Nanobody variants against a bacterial HEPN domain-containing protein

The starting design is a 122-residue nanobody that sits against a mostly helical surface of its target, a bacterial HEPN domain-containing protein, using all three CDR loops and part of its framework. All structures and effects described here are computed predictions that have not been checked by measurement.

Target sequence: MNVQHRDLAAGRWQSFPLMVQLANVGSEVERALVWRAKNNSEYSRLALERALELLGLTISDPRHRHRLAELTRLREVLLDYFVGDNQFGSTDSNWRNYFYGFSYAAALIRQAAEKS

Starting binder sequence: ELQLVESGGGLVQAGGSLTVSCAASGRTSSIAVLAWSRQAPGKERELVAGIVNSGLIEYADTVKGRFTISRDNAKNTLYLQMNSLKPEDTAMYYCAAIIPDSVNPRVKSSYWGQGTQVTVSG

Predicted starting complex, target first:
Amino acid sequence: MNVQHRDLAAGRWQSFPLMVQLANVGSEVERALVWRAKNNSEYSRLALERALELLGLTISDPRHRHRLAELTRLREVLLDYFVGDNQFGSTDSNWRNYFYGFSYAAALIRQAAEKS
Amino acid sequence: ELQLVESGGGLVQAGGSLTVSCAASGRTSSIAVLAWSRQAPGKERELVAGIVNSGLIEYADTVKGRFTISRDNAKNTLYLQMNSLKPEDTAMYYCAAIIPDSVNPRVKSSYWGQGTQVTVSG
Repeated sequence: MNVQHRDLAAGRWQSFPLMVQLANVGSEVERALVWRAKNNSEYSRLALERALELLGLTISDPRHRHRLAELTRLREVLLDYFVGDNQFGSTDSNWRNYFYGFSYAAALIRQAAEKS
Repeated sequence: ELQLVESGGGLVQAGGSLTVSCAASGRTSSIAVLAWSRQAPGKERELVAGIVNSGLIEYADTVKGRFTISRDNAKNTLYLQMNSLKPEDTAMYYCAAIIPDSVNPRVKSSYWGQGTQVTVSG
């Protein structure tokens, strides 16, 4: 476990809105999907571990306490898909569609500043 | 293709309330994000509130507890209810949307309305 990385990331991480936090989790999930499709299980596992670490920081962010059930379920379903036997029946497309919404929201924040 | 038209802006006294609306027409079934942004004179445009297609909603810290974003999918309309308005809420309010490409979701198109002016006096 990268405790030092988690502590540093937690400080900066809690300055990000939830949609930005989830966009970053999604980037790591996408990387895990890509490496698995290339039959590189080591790089896929490393990307998943980074995604789970970031999601753990999001779960610990007190601003999101009212969404804790949703966030902990997200972690459960990710583990089921990548490490378990996929009892929830997820697909690569389900994960991409879910996380791309947050990356689109983060992009609007950037584009708003650019278009002003 | 997608058109966004804001309405409901106007002059309101500090402490008052106002609802602005954004009517979407055209290619509305593919919208992944709907949002309100605003731009005050001399300031950069900032995101006020957004809804992703999963239903998750987020607000800028400066408006939390005072503003409520909602959507009516049957009418393809996005709303922003603004309560406890302050002079610093004075801005042009823009509706925005993201439509991802159907083949490559990393490619996306963004759409912006012309804006509706909200002016808070007092």

Numbering is sequential along each chain, without an antibody scheme, and all mutations are in the binder. CDR2 lies against target L18, M19, R67 and F102, while CDR1 and CDR3 gather around target Y104 and L108. Each step modifies the baseline, the best design so far.

The first step, V52L/K108Y, seems to help predicted binding greatly. In CDR2, the longer L52 keeps target M19 and F102 and also reaches G101. In CDR3, Y108 keeps target Y104 and adds A107. Framework contacts grow, although binder E58 loses its hydrogen bonds to the target backbone. Both new side chains plausibly cover more nonpolar surface, but neither can be credited alone. Both are carried forward.

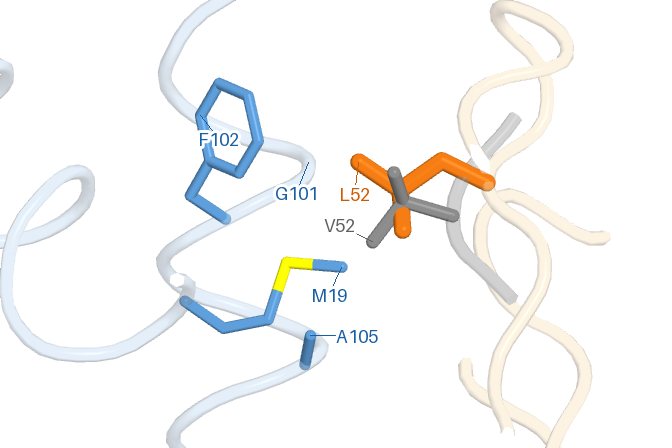
V52L, with the old side chain in gray, the new one in orange, and target M19, G101, F102 and A105 in blue. Throughout, dashed lines are the polar contacts of just the one model drawn; only those that persist from model to model count as bonds in the text.

After A97K in CDR3, modelled binding deteriorates sharply. The alanine only grazes target L108, and the lysine variant cannot be placed reliably. So slight a contact does not explain the loss; a long, charged side chain may disturb the base of the loop.

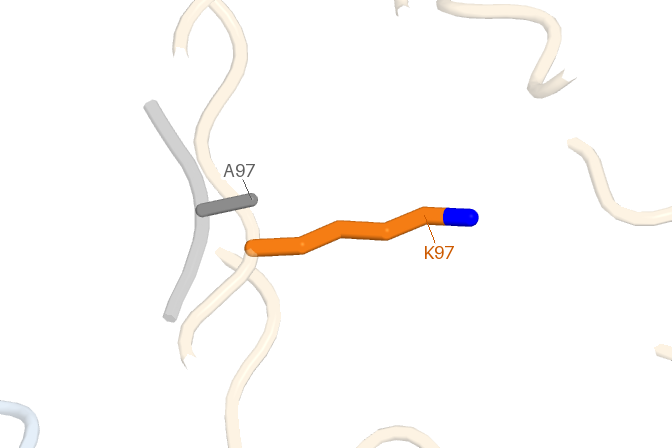
A97K, with no target residue near enough to be drawn.

With L56N in CDR2, predicted binding is far worse than the baseline's. The leucine rests against target M19 and F102, whereas the asparagine variant finds no convincing fit. The two are similar in size, suggesting that a polar amide suits this hydrophobic patch poorly.

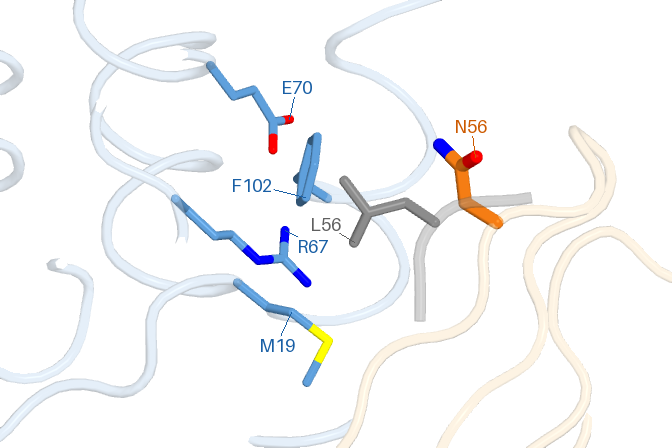
L56N beside target M19, R67, E70 and F102.

The modelled interface after I98L/R106Q, both in CDR3, is much less stable. Binder I98 spans target Y104 and L108, but leucine retains only Y104. Glutamine gives up the arginine's salt bridge to target E30 and most of its contact with Y100. Either loss could contribute.

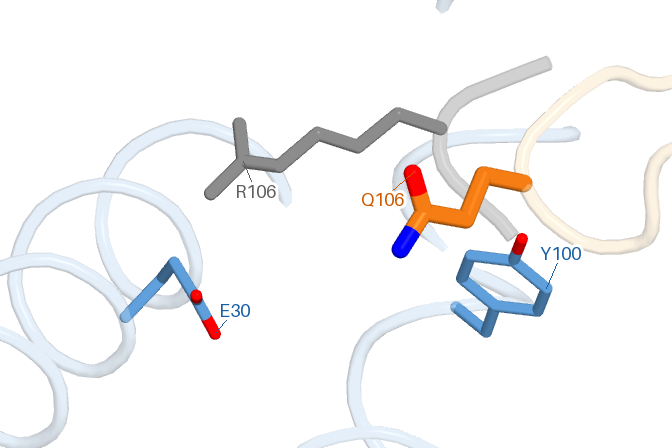
R106Q beside target E30 and Y100.

The mutation L56F appears to help computed binding. The ring keeps the leucine's contacts with target M19 and F102 and extends to L18, L22 and R67, probably filling the hydrophobic patch more completely. Nearby, binder E58 trades a salt bridge with target R67 for renewed hydrogen bonds to the backbone of target L18 and M19. F56 joins the baseline.

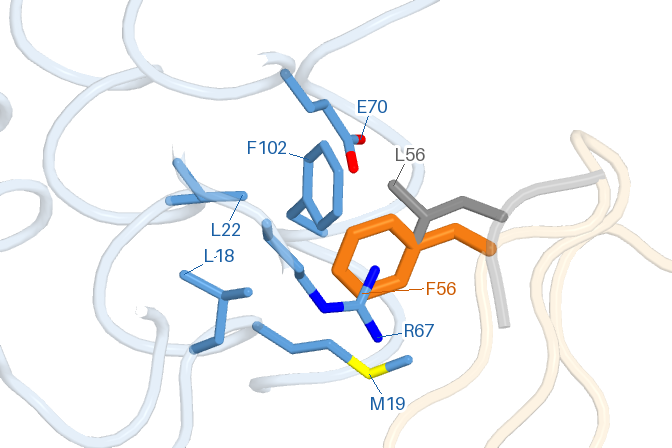
L56F among target L18, M19, L22, R67, E70 and F102.

Predicted binding falls steeply after L52E/S110H. In the baseline, L52 covers target M19, G101 and F102, and S110 in CDR3 hydrogen-bonds to target Q111. The variant has no dependable bound arrangement. Burying a carboxylate on nonpolar surface is a likely cost, though the bulkier histidine may also interfere.

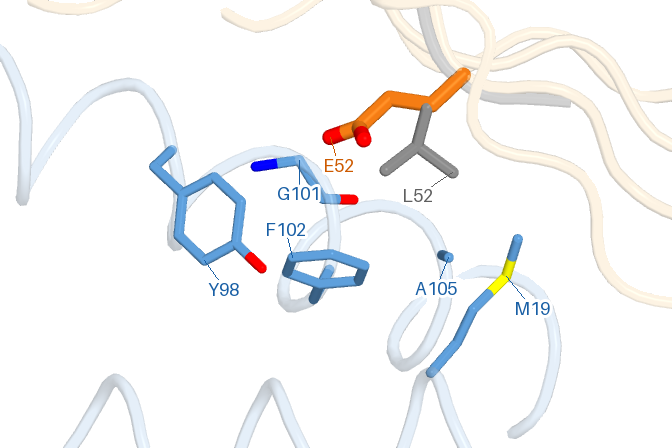
L52E, laid onto the earlier design's pose, near target M19, Y98, G101, F102 and A105.

With R106E, expected binding is on par with that of the baseline, which is retained. The salt bridge to target E30 gives way to neighboring negative charges, while packing against target Y100 persists. The bridge therefore appears dispensable, and its loss alone is unlikely to explain the I98L/R106Q result.

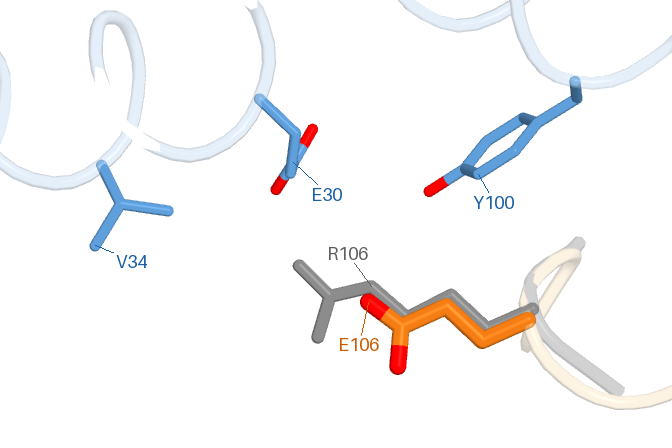
R106E beside target E30, V34 and Y100.

After Y108L/S110E, the interface is predicted to be far less stable. Binder Y108 lies against target Y104 and A107 in the baseline, and binder S110 bonds to target Q111, but the variant's placement is uncertain. Removing the aromatic ring, adding a larger charged group, or both could be responsible.

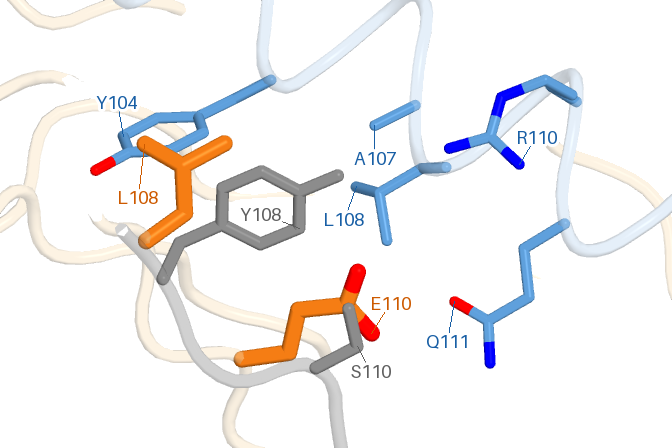
Y108L/S110E near target Y104, A107, L108, R110 and Q111.

The CDR3 pair A96R/P100L seems to hurt modelled binding severely. Binder A96 and P100 meet target L108 and Y104, respectively, and no trustworthy complex emerges once they are replaced. Arginine may be too large and polar for the alanine's space, and losing proline may loosen the loop.

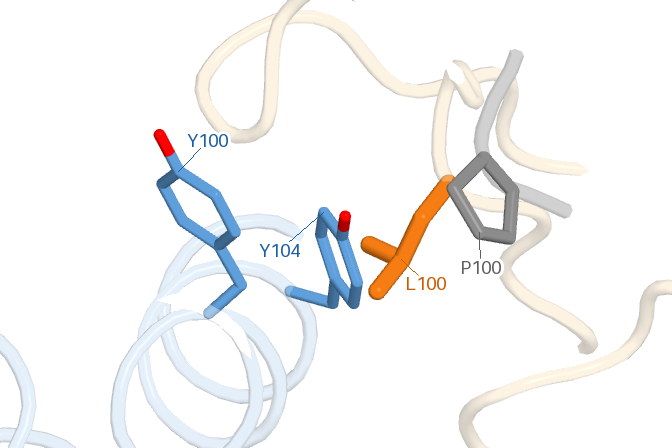
P100L, laid onto the earlier design's pose, near target Y100 and Y104.

Computed binding remains comparable after P105V in CDR3. Like proline, valine leans on target Y100, and the binder backbone still hydrogen-bonds to target Y104. A compact nonpolar side chain seems sufficient here. The baseline keeps its proline.

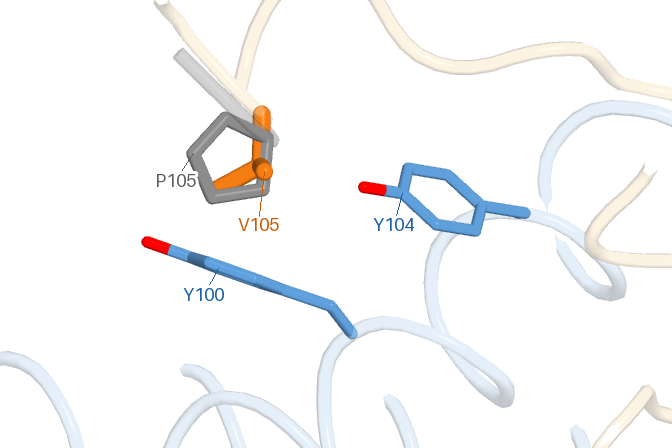
P105V beside target Y100 and Y104.

With G50L/S110G, predicted binding is worse than the baseline's. In CDR2, L50 settles against target M19 and A105, where glycine only brushed M19, while G110 loses the serine's hydrogen bond to target Q111. Binder E58 also exchanges its bond to the target L18 backbone for a salt bridge with R67. Crowding by the leucine or the lost hydrogen bonds may outweigh the added packing.

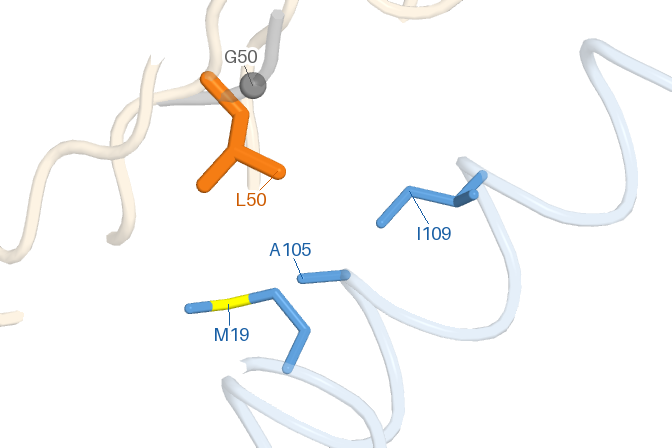
G50L near target M19, A105 and I109.

The computed interface after F56V/Y108L is much less stable, with no well-defined binding mode. The binder loses the ring that reaches target L18, M19, L22, R67 and F102, as well as the one on target Y104 and A107. The smaller aliphatic replacements probably cannot span these surfaces, though their effects are not separated.

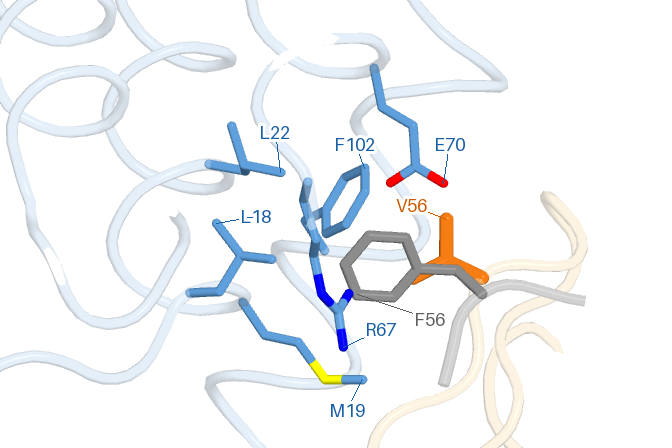
F56V among target L18, M19, L22, R67, E70 and F102.

In CDR2, E58D seems not to matter for predicted binding. The shorter aspartate still touches target L18 and M19 but loses the hydrogen bonds to their backbone and the contact with P17. A new salt bridge to target R67 may compensate. The baseline retains E58.

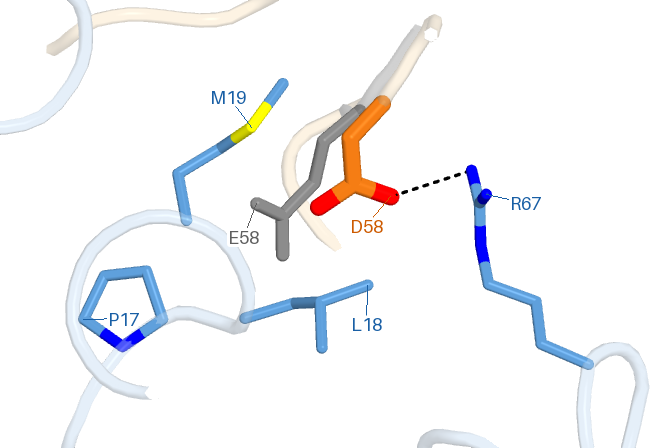
E58D beside target P17, L18, M19 and R67.

Modelled binding deteriorates greatly after G50I/I98Y. Isoleucine reaches target A105, L108 and I109, which glycine did not, and tyrosine keeps the contacts of binder I98 with target Y104 and L108. However, binder V33 in CDR1 loses target A105 and L108, suggesting that the added bulk displaces existing packing.

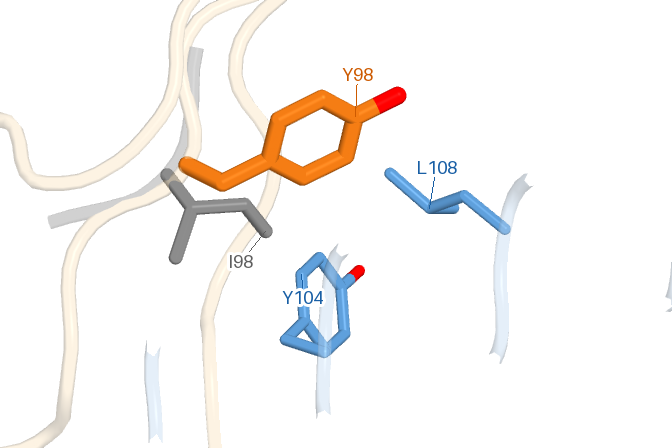
I98Y, with the old binder laid onto the new pose, beside target Y104 and L108.

With F56M/R106I, expected binding is far below that of the baseline. Methionine holds target R67 and F102 but loses L18, M19 and L22. Isoleucine leaves target E30 and Y100 and only skims Y104. Since R106E is tolerated, reduced packing at either site is a likelier cause than the missing salt bridge.

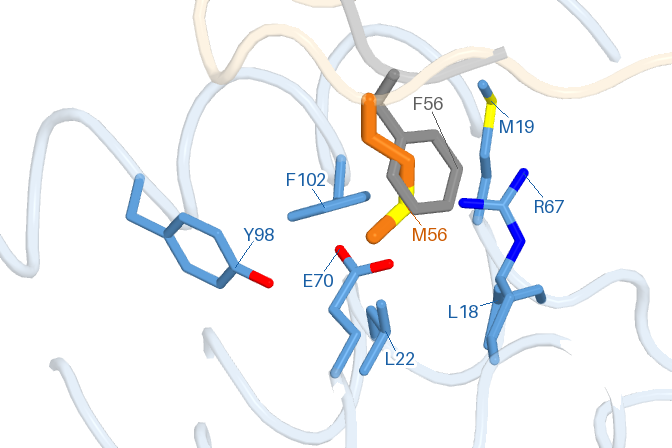
F56M among target L18, M19, L22, R67 and F102.

After E58L/P100N, the modelled interface is plausibly less stable. The side chain of binder L58 cannot hydrogen-bond to the target backbone and touches only M19. Binder N100 stays on target Y104 and gains a hydrogen bond to it, while binder V33 loses target A105. The new bond apparently fails to offset the losses, which cannot be assigned to one mutation.

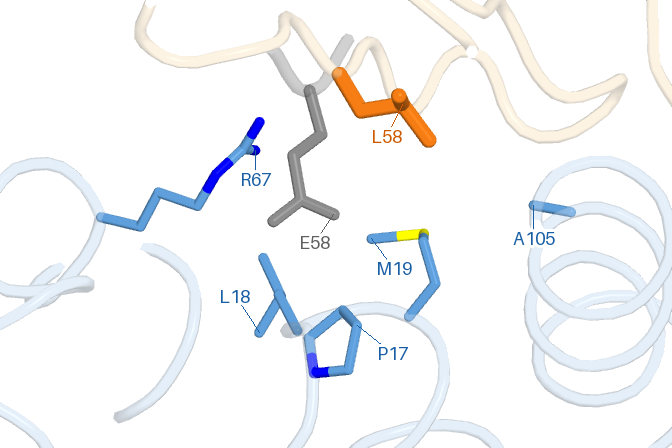
E58L near target P17, L18, M19, R67 and A105.

The best design of the series carries V52L/L56F/K108Y. Its interface is confidently modelled, and its predicted binding is far better than that of the start.

Final binder sequence: ELQLVESGGGLVQAGGSLTVSCAASGRTSSIAVLAWSRQAPGKERELVAGILNSGFIEYADTVKGRFTISRDNAKNTLYLQMNSLKPEDTAMYYCAAIIPDSVNPRVYSSYWGQGTQVTVSG

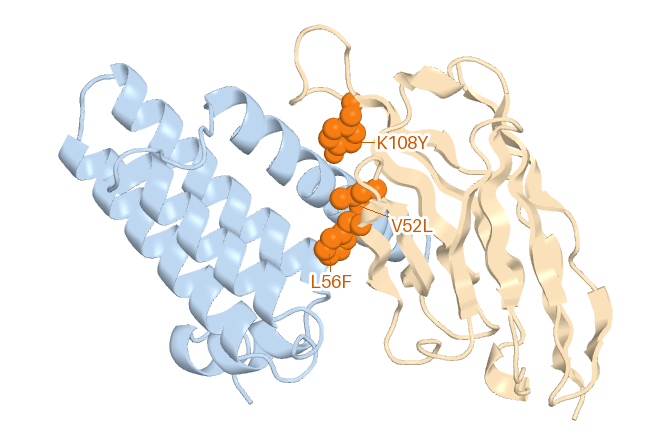
The whole final complex, with the target in pale blue, the binder in pale orange and the side chains that differ from the start as orange spheres.

Against this target, the predictions favor close nonpolar packing on two neighboring patches. Around target M19 and F102, they favor leucine at binder position 52 and phenylalanine at 56, the latter being the only gain shown in isolation. Along the helix bearing target Y104 and L108, they favor binder Y108, introduced together with L52, supported by compact V33, A96, I98 and P100. At the edges, the preferred designs keep an acidic residue at binder position 58 and a serine at 110 that bonds to target Q111. Binder position 105 accepts valine and 106 accepts glutamate, both still touching target Y100.

The predictions disfavor asparagine at binder position 56 and lysine at 97. Less certainly, because the evidence comes from paired mutations, they also disfavor charge at binder positions 52, 96 or 110, bulk at 50, replacing I98, and trading the rings at 56 and 108 for smaller side chains.